The target is a DUF3276 family protein from Bacteroidota.

Target sequence: MNFLEQNQEFESNGNSRVVKAGKRTYYIDIKETRTTNQAYITITEKKKIMDDMGNFKFEKHKIFLYPEDFDKFLSALQDAVAEIQAK

Starting binder sequence: GKKHHKEEEEEEEELLEDLFDEIMADIQILLMRLERLRRSGGDNSSEIRSIERLLRNLRREGREKIGYIFSYERKKNGYYVLRITRV

Folding the sequences together gives this model.
């Protein structure tokens, strides 16, 4: 596997990892709750779109991923990716 | 001094969005803890009451600071459903 071609896709500072994909940008952020002091992850897709008046704006979709689900989520995603890459 | 008023409004909106996310994540994590405690079969009434107190405080904060009502109910299968409506 060749990691050199993708090492610049992540911002390594702070709690944000940024994946630029053309008109879409994905943010993977480490967050912490205020009351329970529980770390969690948000994954945000920010997509550039044009409204009817010709102005650009961003459509945003966010999911929350909690620690008890990290392993299951990552395993399911990795499995799906591996299936696609084997074709 | 001189202010970039539009930029301050965008920063305030992001801070309110962050507060919404933090309150919602706190509530969701506390509801998952309630699910586990009620499923365990032991006498957890003191801990359940403590969690319910925290949930009430978070719901009040949601209404007062960001104008959202966070409501939840326990379904027959033991899981909680969280509903969020704008005031």
């Amino acid at each position: 596997m060749n990691f050199l071609e993708q090492n610049q896709e992540f911002e390594s500072n702070g709690n944000s990892r940024v994946v630029k994909a053309g008109k879409r940008t994905y943010y993977i952020d480490i967050k912490e709750t205020r009351t329970t002091n529980q770390a969690y992850i948000t994954i945000t897709e920010k997509k550039k779109i044009m409204d009817d008046m010709g102005n650009f704006k961003f459509e945003k979709h966010k999911i929350f991923l909690y620690p008890e689900d990290f392993d299951k989520f990552l395993s399911a995603l990795q499995d799906a990716v591996a299936e696609i890459q084997a074709k | 001094g001189k202010k970039h008023h539009k930029e301050e409004e965008e920063e305030e909106e992001e801070l309110l969005e962050d507060l919404f996310d933090e309150i919602m994540a706190d509530i969701q994590i506390l509801l998952m803890r309630l699910e586990r405690l009620r499923r365990s079969g032991g006498d957890n009434s003191s801990e359940i009451r403590s969690i319910e107190r925290l949930l009430r405080n978070l719901r009040r904060e949601g209404r007062e600071k960001i104008g959202y009502i966070f409501s939840y109910e326990r379904k027959k299968n033991g899981y909680y459903v969280l509903r969020i409506t704008r005031v």

All structures and binding effects described here are predicted by computation, and none has been measured.

The first trial mutates Leu19 to Val in helix 1 of the binder. Predicted affinity is essentially unchanged. Leu19 only grazes the target's Arg34, and the shorter valine has no lasting contact, so there seems to be little to lose here. The starting binder remains the template, meaning the best design so far, on which each new trial is built.

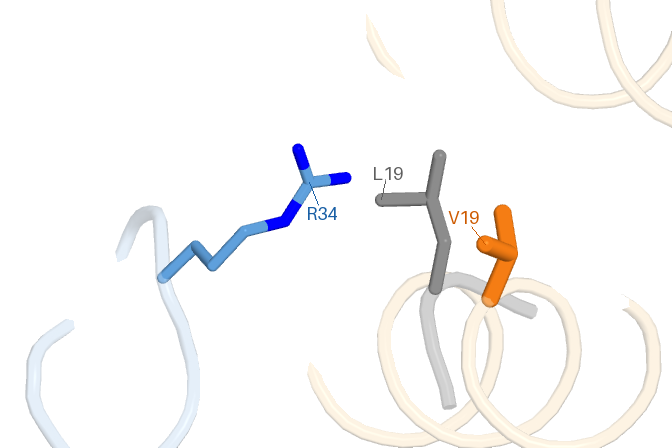
Leu19 to Val near target Arg34, with the old side chain in gray, the new one in orange and the target in blue. Only one of the repeated predictions is pictured each time, with dashes for its possible hydrogen bonds; some don't hold up in repeat predictions, and the text doesn't count them.

Trial 2 combines Ala25 to Gly in helix 1 with Leu58 to Val in helix 2. The pair scores below the template and is dropped. Ala25 rests against the target's Tyr40, and Leu58 lightly brushes its Arg34 and Thr35, but the variant cannot be placed reliably on the target. Glycine removes a methyl group and tends to loosen helices, a plausible cause, though the two mutations are not tested apart.

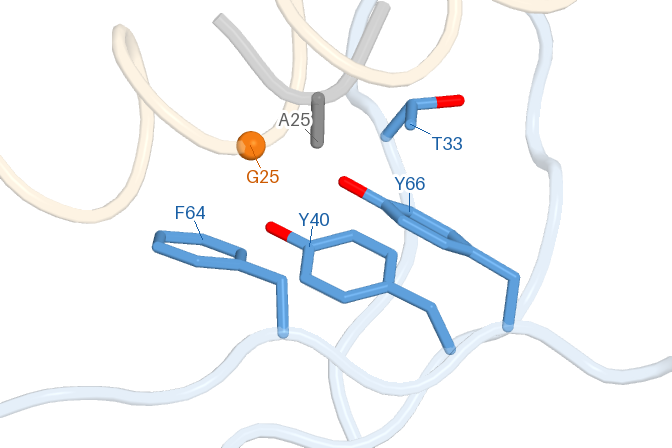
Ala25 to Gly, with target Thr33, Tyr40, Phe64 and Tyr66.

In trial 3, Leu30 to Asn in helix 1 is predicted to strengthen binding. Leucine's contact with target Thr36 gives way to a hydrogen bond with Thr35, suggesting that a small amide suits the hydroxyl groups of this target loop. Binder Ala25 now reaches target Phe64, and binder Ile29 adds target Thr33 and Tyr40. In exchange, the target's Arg34 loses its packing with binder Glu22, and its Thr36 loses contact with binder Arg33 and a backbone hydrogen bond to binder Asp26. Asn30 joins the template.

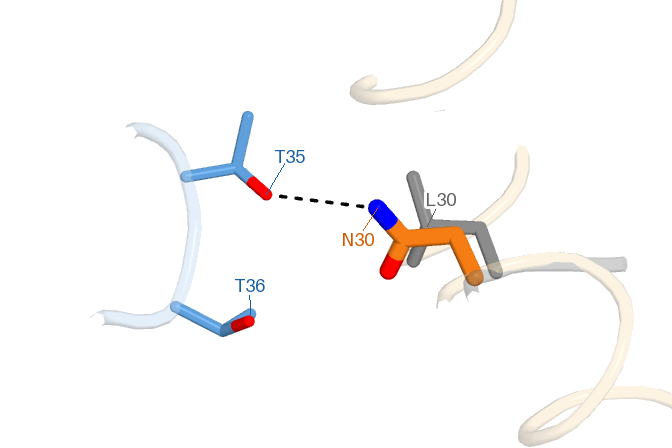
Leu30 to Asn beside target Thr35 and Thr36.

Trial 4 changes Met24 to Ile in helix 1, and predicted affinity decreases. Methionine lies against Phe64 on a target strand, whereas isoleucine finds no stable partner. Its shorter, branched side chain may not reach the ring in this template. Binder Arg33 regains contact with target Thr36, apparently without making up the loss, and Met24 stays.

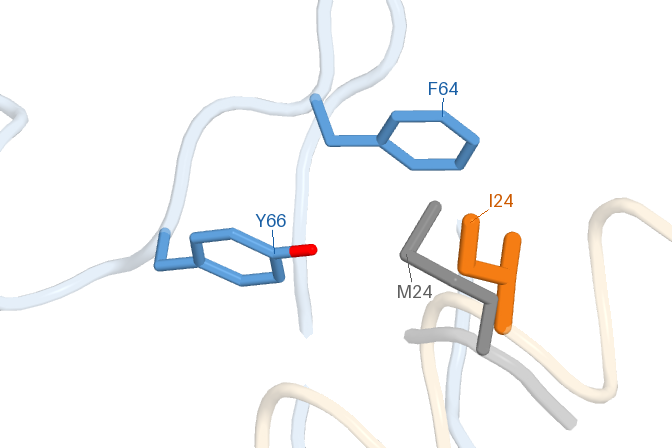
Met24 to Ile, with target Phe64 and Tyr66.

Trial 5 pairs Ala25 to Pro in helix 1 with Leu54 to Asn in helix 2. The variant scores above the template, and both mutations carry forward. Proline keeps alanine's contacts with target Tyr40 and Phe64 and adds Tyr66. Although proline often strains a helix, its compact nonpolar ring may fit this aromatic patch. Asn54 lies against target Thr35, as leucine did. Elsewhere, binder Glu22 again presses against target Arg34, and binder Arg33 touches target Thr36 and hydrogen bonds to Gln38. The gain cannot be assigned to either mutation alone.

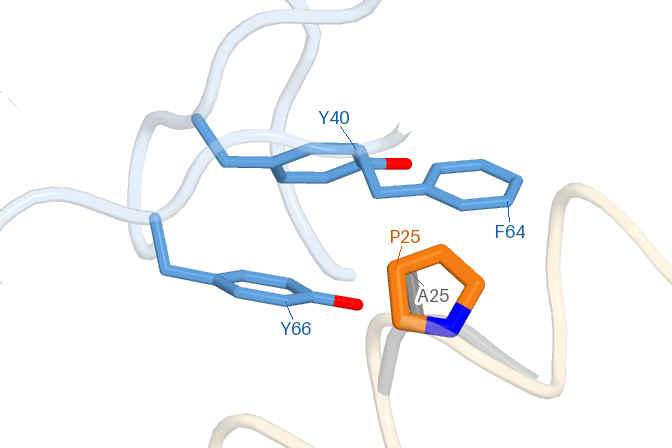
Ala25 to Pro among target Tyr40, Phe64 and Tyr66.

In trial 6, Gln28 to Asp in helix 1 leaves predicted affinity about where it was. Both side chains lean on target Tyr66, and aspartate also forms a hydrogen bond with it. That bond may only repay the cost of taking water away from a charged group. The template keeps Gln28.

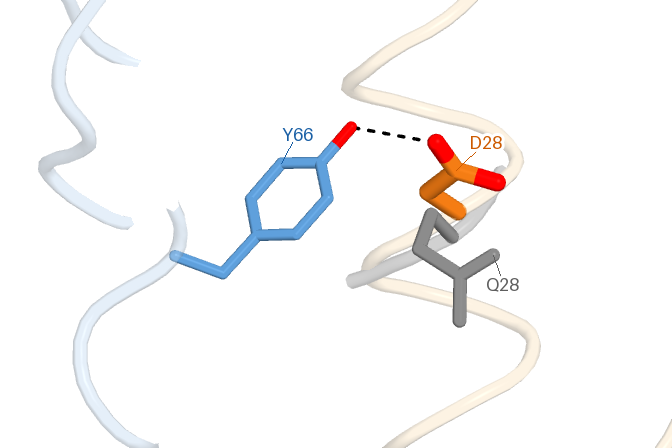
Gln28 to Asp next to target Tyr66.

Trial 7, Arg36 to Tyr in helix 1, scores level with the template and is not adopted. Arginine's salt bridge to Glu68, on a target helix, disappears, and tyrosine makes no persistent contact in its place. Binder Arg33 also lets go of target Thr36 and Gln38. These arginine contacts appear to contribute little overall.

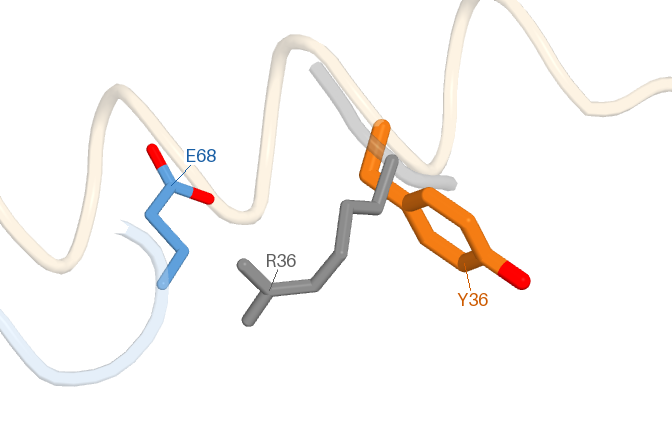
Arg36 to Tyr, with target Glu68.

Trial 8 introduces Ile29 to Met in helix 1 and Leu58 to Met in helix 2. Predicted affinity is lower, so neither is kept. Met29 retains isoleucine's contacts with target Thr33, Gln38, Tyr40 and Tyr66 and extends to Pro67, while position 58 still meets target Thr35. Binder Arg33 loses its hold on target Thr36 and Gln38. A flexible methionine may fit less snugly than the branched residue it replaces, but the contacts do not show which mutation is responsible.

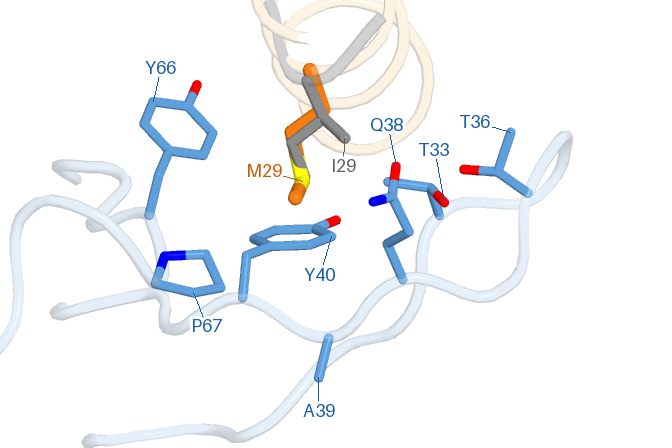
Ile29 to Met amid target residues including Thr33, Gln38, Tyr40, Tyr66 and Pro67.

In trial 9, Asp26 to Gln in helix 1 is predicted to weaken binding greatly. Aspartate sits against target Thr33 and Thr35, hydrogen bonding to the backbone of Arg34 and Thr35 and to the Thr35 side chain. Glutamine keeps the bonds to Thr35 and touches Thr33 and Arg34, but loses the Arg34 backbone bond. Packing between binder Glu22 and target Arg34 also goes. A short, charged carboxylate probably fits the loop's backbone NH groups in a way the longer, neutral amide cannot. Asp26 stays.

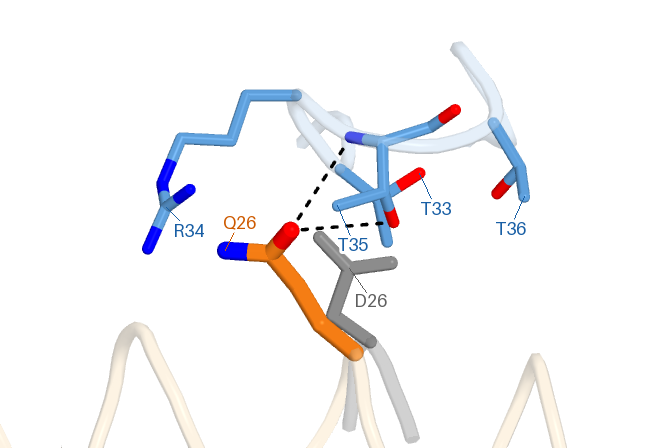
Asp26 to Gln, with target Thr33, Arg34, Thr35 and Thr36.

Trial 10 mutates Pro25 to Asp in helix 1 and scores far below the template. Proline nestles among target Tyr40, Phe64 and Tyr66, while the variant yields no trustworthy binding arrangement from which to read contacts. A likely explanation is the cost of burying a negative charge against aromatic rings. Pro25 is retained.

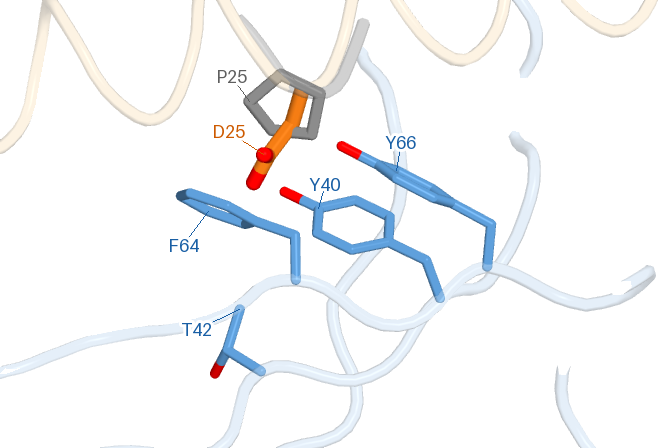
Pro25 to Asp, overlaid on the template's pose, with target Tyr40, Thr42, Phe64 and Tyr66.

Trial 11 takes Ile29 to Met in helix 1 again, now with Glu61 to Lys in helix 2. Predicted affinity decreases, and the template stands. Met29 makes the same contacts as in trial 8, and binder Arg33 again parts from target Thr36 and Gln38. Glu61's salt bridge with target Arg34 is lost, and lysine, which shares arginine's charge, finds no steady partner. Either mutation could be costly. Met29 is common to both unfavorable pairs, but is not isolated in either.

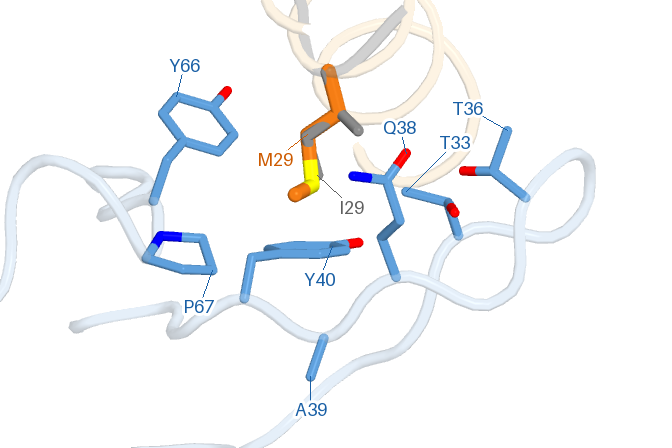
Ile29 to Met, with nearby target residues including Thr36, Gln38, Tyr40, Tyr66 and Pro67.

With Asn54 to Glu in helix 2, trial 12 gives a much lower predicted affinity, and Asn54 stays. Both residues touch target Thr35, and the only contact lost is the hydrogen bond from binder Arg33 to target Gln38. That bond also vanishes in trial 7 without penalty, so the contacts do not explain the drop. Since neutral leucine and asparagine are both accommodated, the trouble may be an extra negative charge near the loop that binder Asp26 already engages.

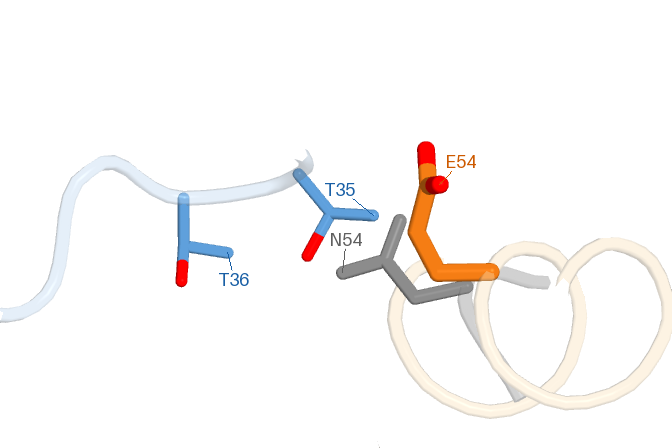
Asn54 to Glu near target Thr35 and Thr36.

Trial 13 changes Arg33 to Trp in helix 1, with no appreciable effect on predicted affinity. Arginine touches target Thr36 and hydrogen bonds to Gln38, whereas tryptophan simply lies against Gln38. The new packing may roughly balance what is lost. The mutation is not carried forward.

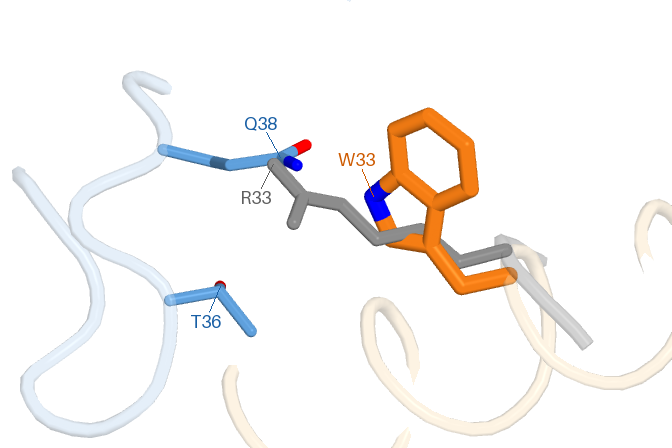
Arg33 to Trp, with target Thr36 and Gln38.

Trial 14 changes the same binder residue, Arg33 to Asn, and predicted affinity increases. Asparagine keeps the hydrogen bond to target Gln38 and gives up the contact with Thr36. A short amide may make that bond with less loss of freedom than a long, flexible arginine. The salt bridge between binder Arg36 and target Glu68 also disappears, agreeing with trial 7 that it is dispensable. Asn33 enters the template.

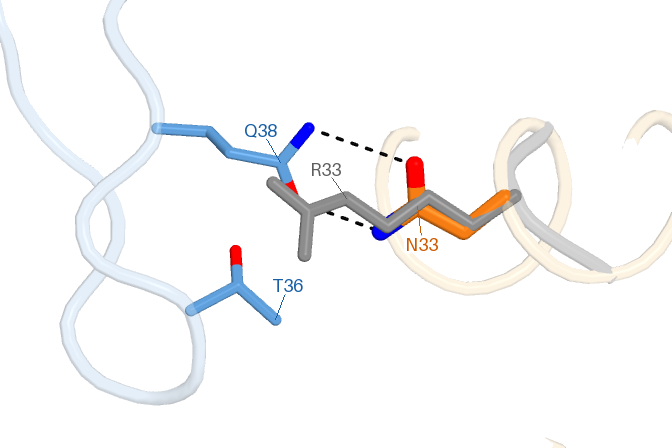
Arg33 to Asn, with target Thr36 and Gln38.

In trial 15, Gln28 to Glu in helix 1 scores about the same as the template, which keeps Gln28. Glutamate has nearly the shape of glutamine and rests on target Tyr66 as it does. Together with trial 6, this suggests that the position tolerates a negative charge without profiting from it.

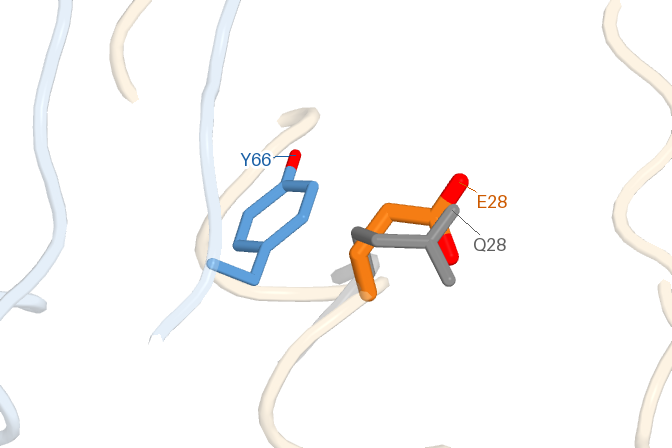
Gln28 to Glu beside target Tyr66.

Trial 16 makes Ile66 to Val in helix 2 of the binder. Predicted affinity hardly moves, and Ile66 stays. Neither residue is in regular contact with the target, so trimming a methyl group here presumably leaves the interface undisturbed.

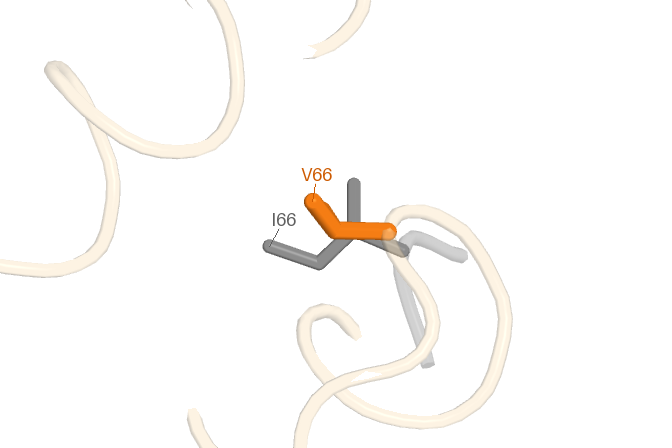
Ile66 to Val in the binder, with no target residue close enough to draw.

Trial 17 repeats Met24 to Ile in helix 1, on a template that has since acquired Pro25, Asn33 and Asn54. This time predicted affinity is about unchanged. Isoleucine now maintains the contact with target Phe64 that it lost in trial 4, although packing between binder Glu22 and target Arg34 lapses. Reaching Phe64 may matter more than which nonpolar residue does so, and that reach seems to depend on the surrounding sequence. Met24 is kept.

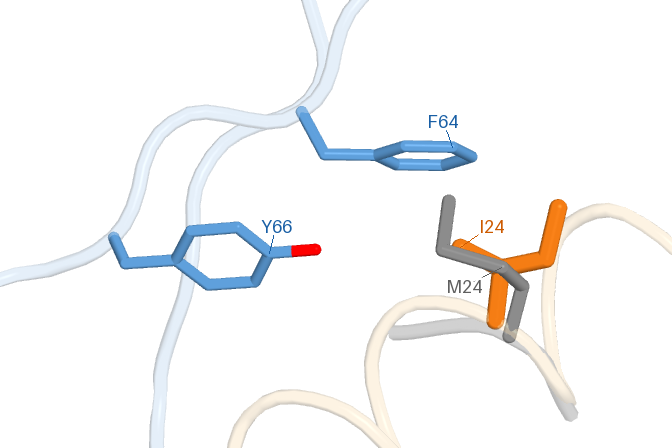
Met24 to Ile near target Phe64 and Tyr66.

Trial 18 combines Glu17 to Ala with Pro25 to Ala, both in helix 1, and scores on a par with the template. Neither is adopted. Glu17's faint contact with target Lys60 disappears, and Ala25 keeps target Tyr40 and Phe64 but not Tyr66. Binder Glu22 loses both its packing and its salt bridge with target Arg34. Proline thus looks unnecessary in this setting, which cautions against crediting it alone for trial 5, although the mutation at 17 could mask an effect.

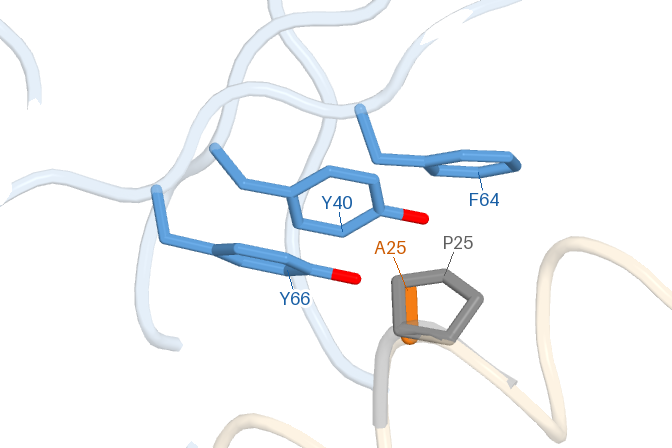
Pro25 to Ala among target Tyr40, Phe64 and Tyr66.

In trial 19, Glu11 to Leu in helix 1 is predicted to leave binding much as it is. Neither side chain engages the target in a sustained way, which probably explains why exchanging a charge for a nonpolar group matters so little. Glu11 stays.

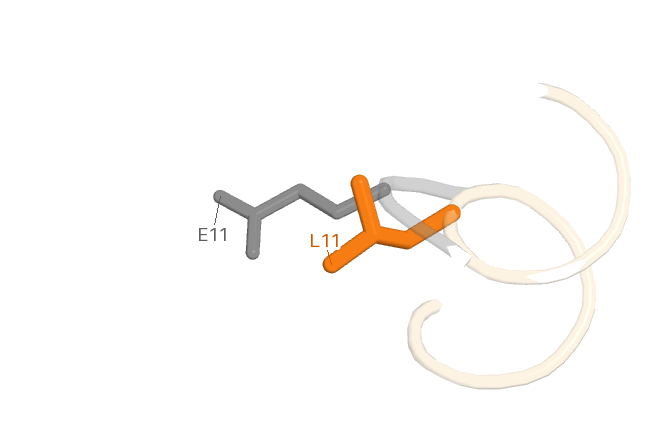
Glu11 to Leu in the binder, with no target residue near enough to show.

The best design overall is the template from trial 14, carrying Ala25 to Pro, Leu30 to Asn, Arg33 to Asn and Leu54 to Asn. Its predicted affinity is far higher than that of the starting binder, and its interface is modelled with confidence.

Final binder sequence: GKKHHKEEEEEEEELLEDLFDEIMPDIQINLMNLERLRRSGGDNSSEIRSIERNLRNLRREGREKIGYIFSYERKKNGYYVLRITRV

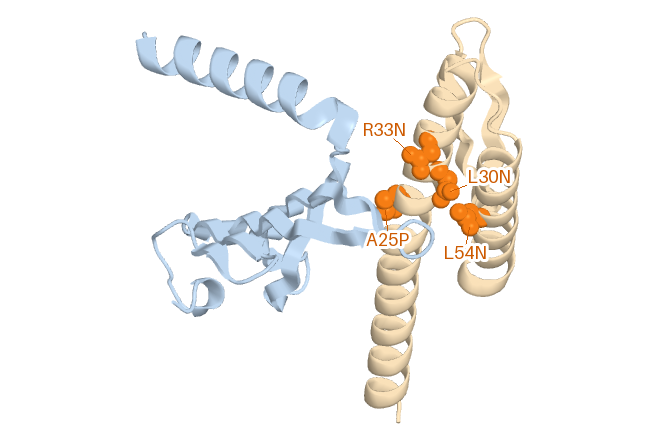
The whole final complex, with the target in pale blue, the binder in pale orange and the side chains that differ from the start as orange spheres.

The predictions favor a binder that brings nonpolar side chains to the target's aromatic patch of Tyr40, Phe64 and Tyr66. Helix 1 does this with methionine at 24, a compact proline or alanine at 25, and isoleucine at 29. Isoleucine also serves at 24 in the setting where it reaches target Phe64. Binder position 28 accepts glutamine, glutamate or aspartate against target Tyr66. Binder Asp21 forms a salt bridge with target Lys62, and binder Met32 touches target Tyr66 and Glu68, though neither is tested by mutation.

Along the target's stretch from Thr33 to Gln38, the predictions favor short polar side chains. Binder Asp26 holds the loop backbone, Asn30 hydrogen bonds to target Thr35, and Asn33 to target Gln38, each supported by a single mutation. From helix 2, Asn54 and Leu58 meet target Thr35 and Glu61 pairs with target Arg34, though much of the evidence there comes from paired mutations. Binder positions 11, 19, 36 and 66 are indifferent to the substitutions tried.

For predicted affinity, the clearest things to avoid in the binder are aspartate at 25, glutamate at 54 and the longer, neutral glutamine at 26. Glycine at 25, methionine at 29, valine or methionine at 58 and lysine at 61 are also suspect, with less certainty, because each appears only alongside another mutation.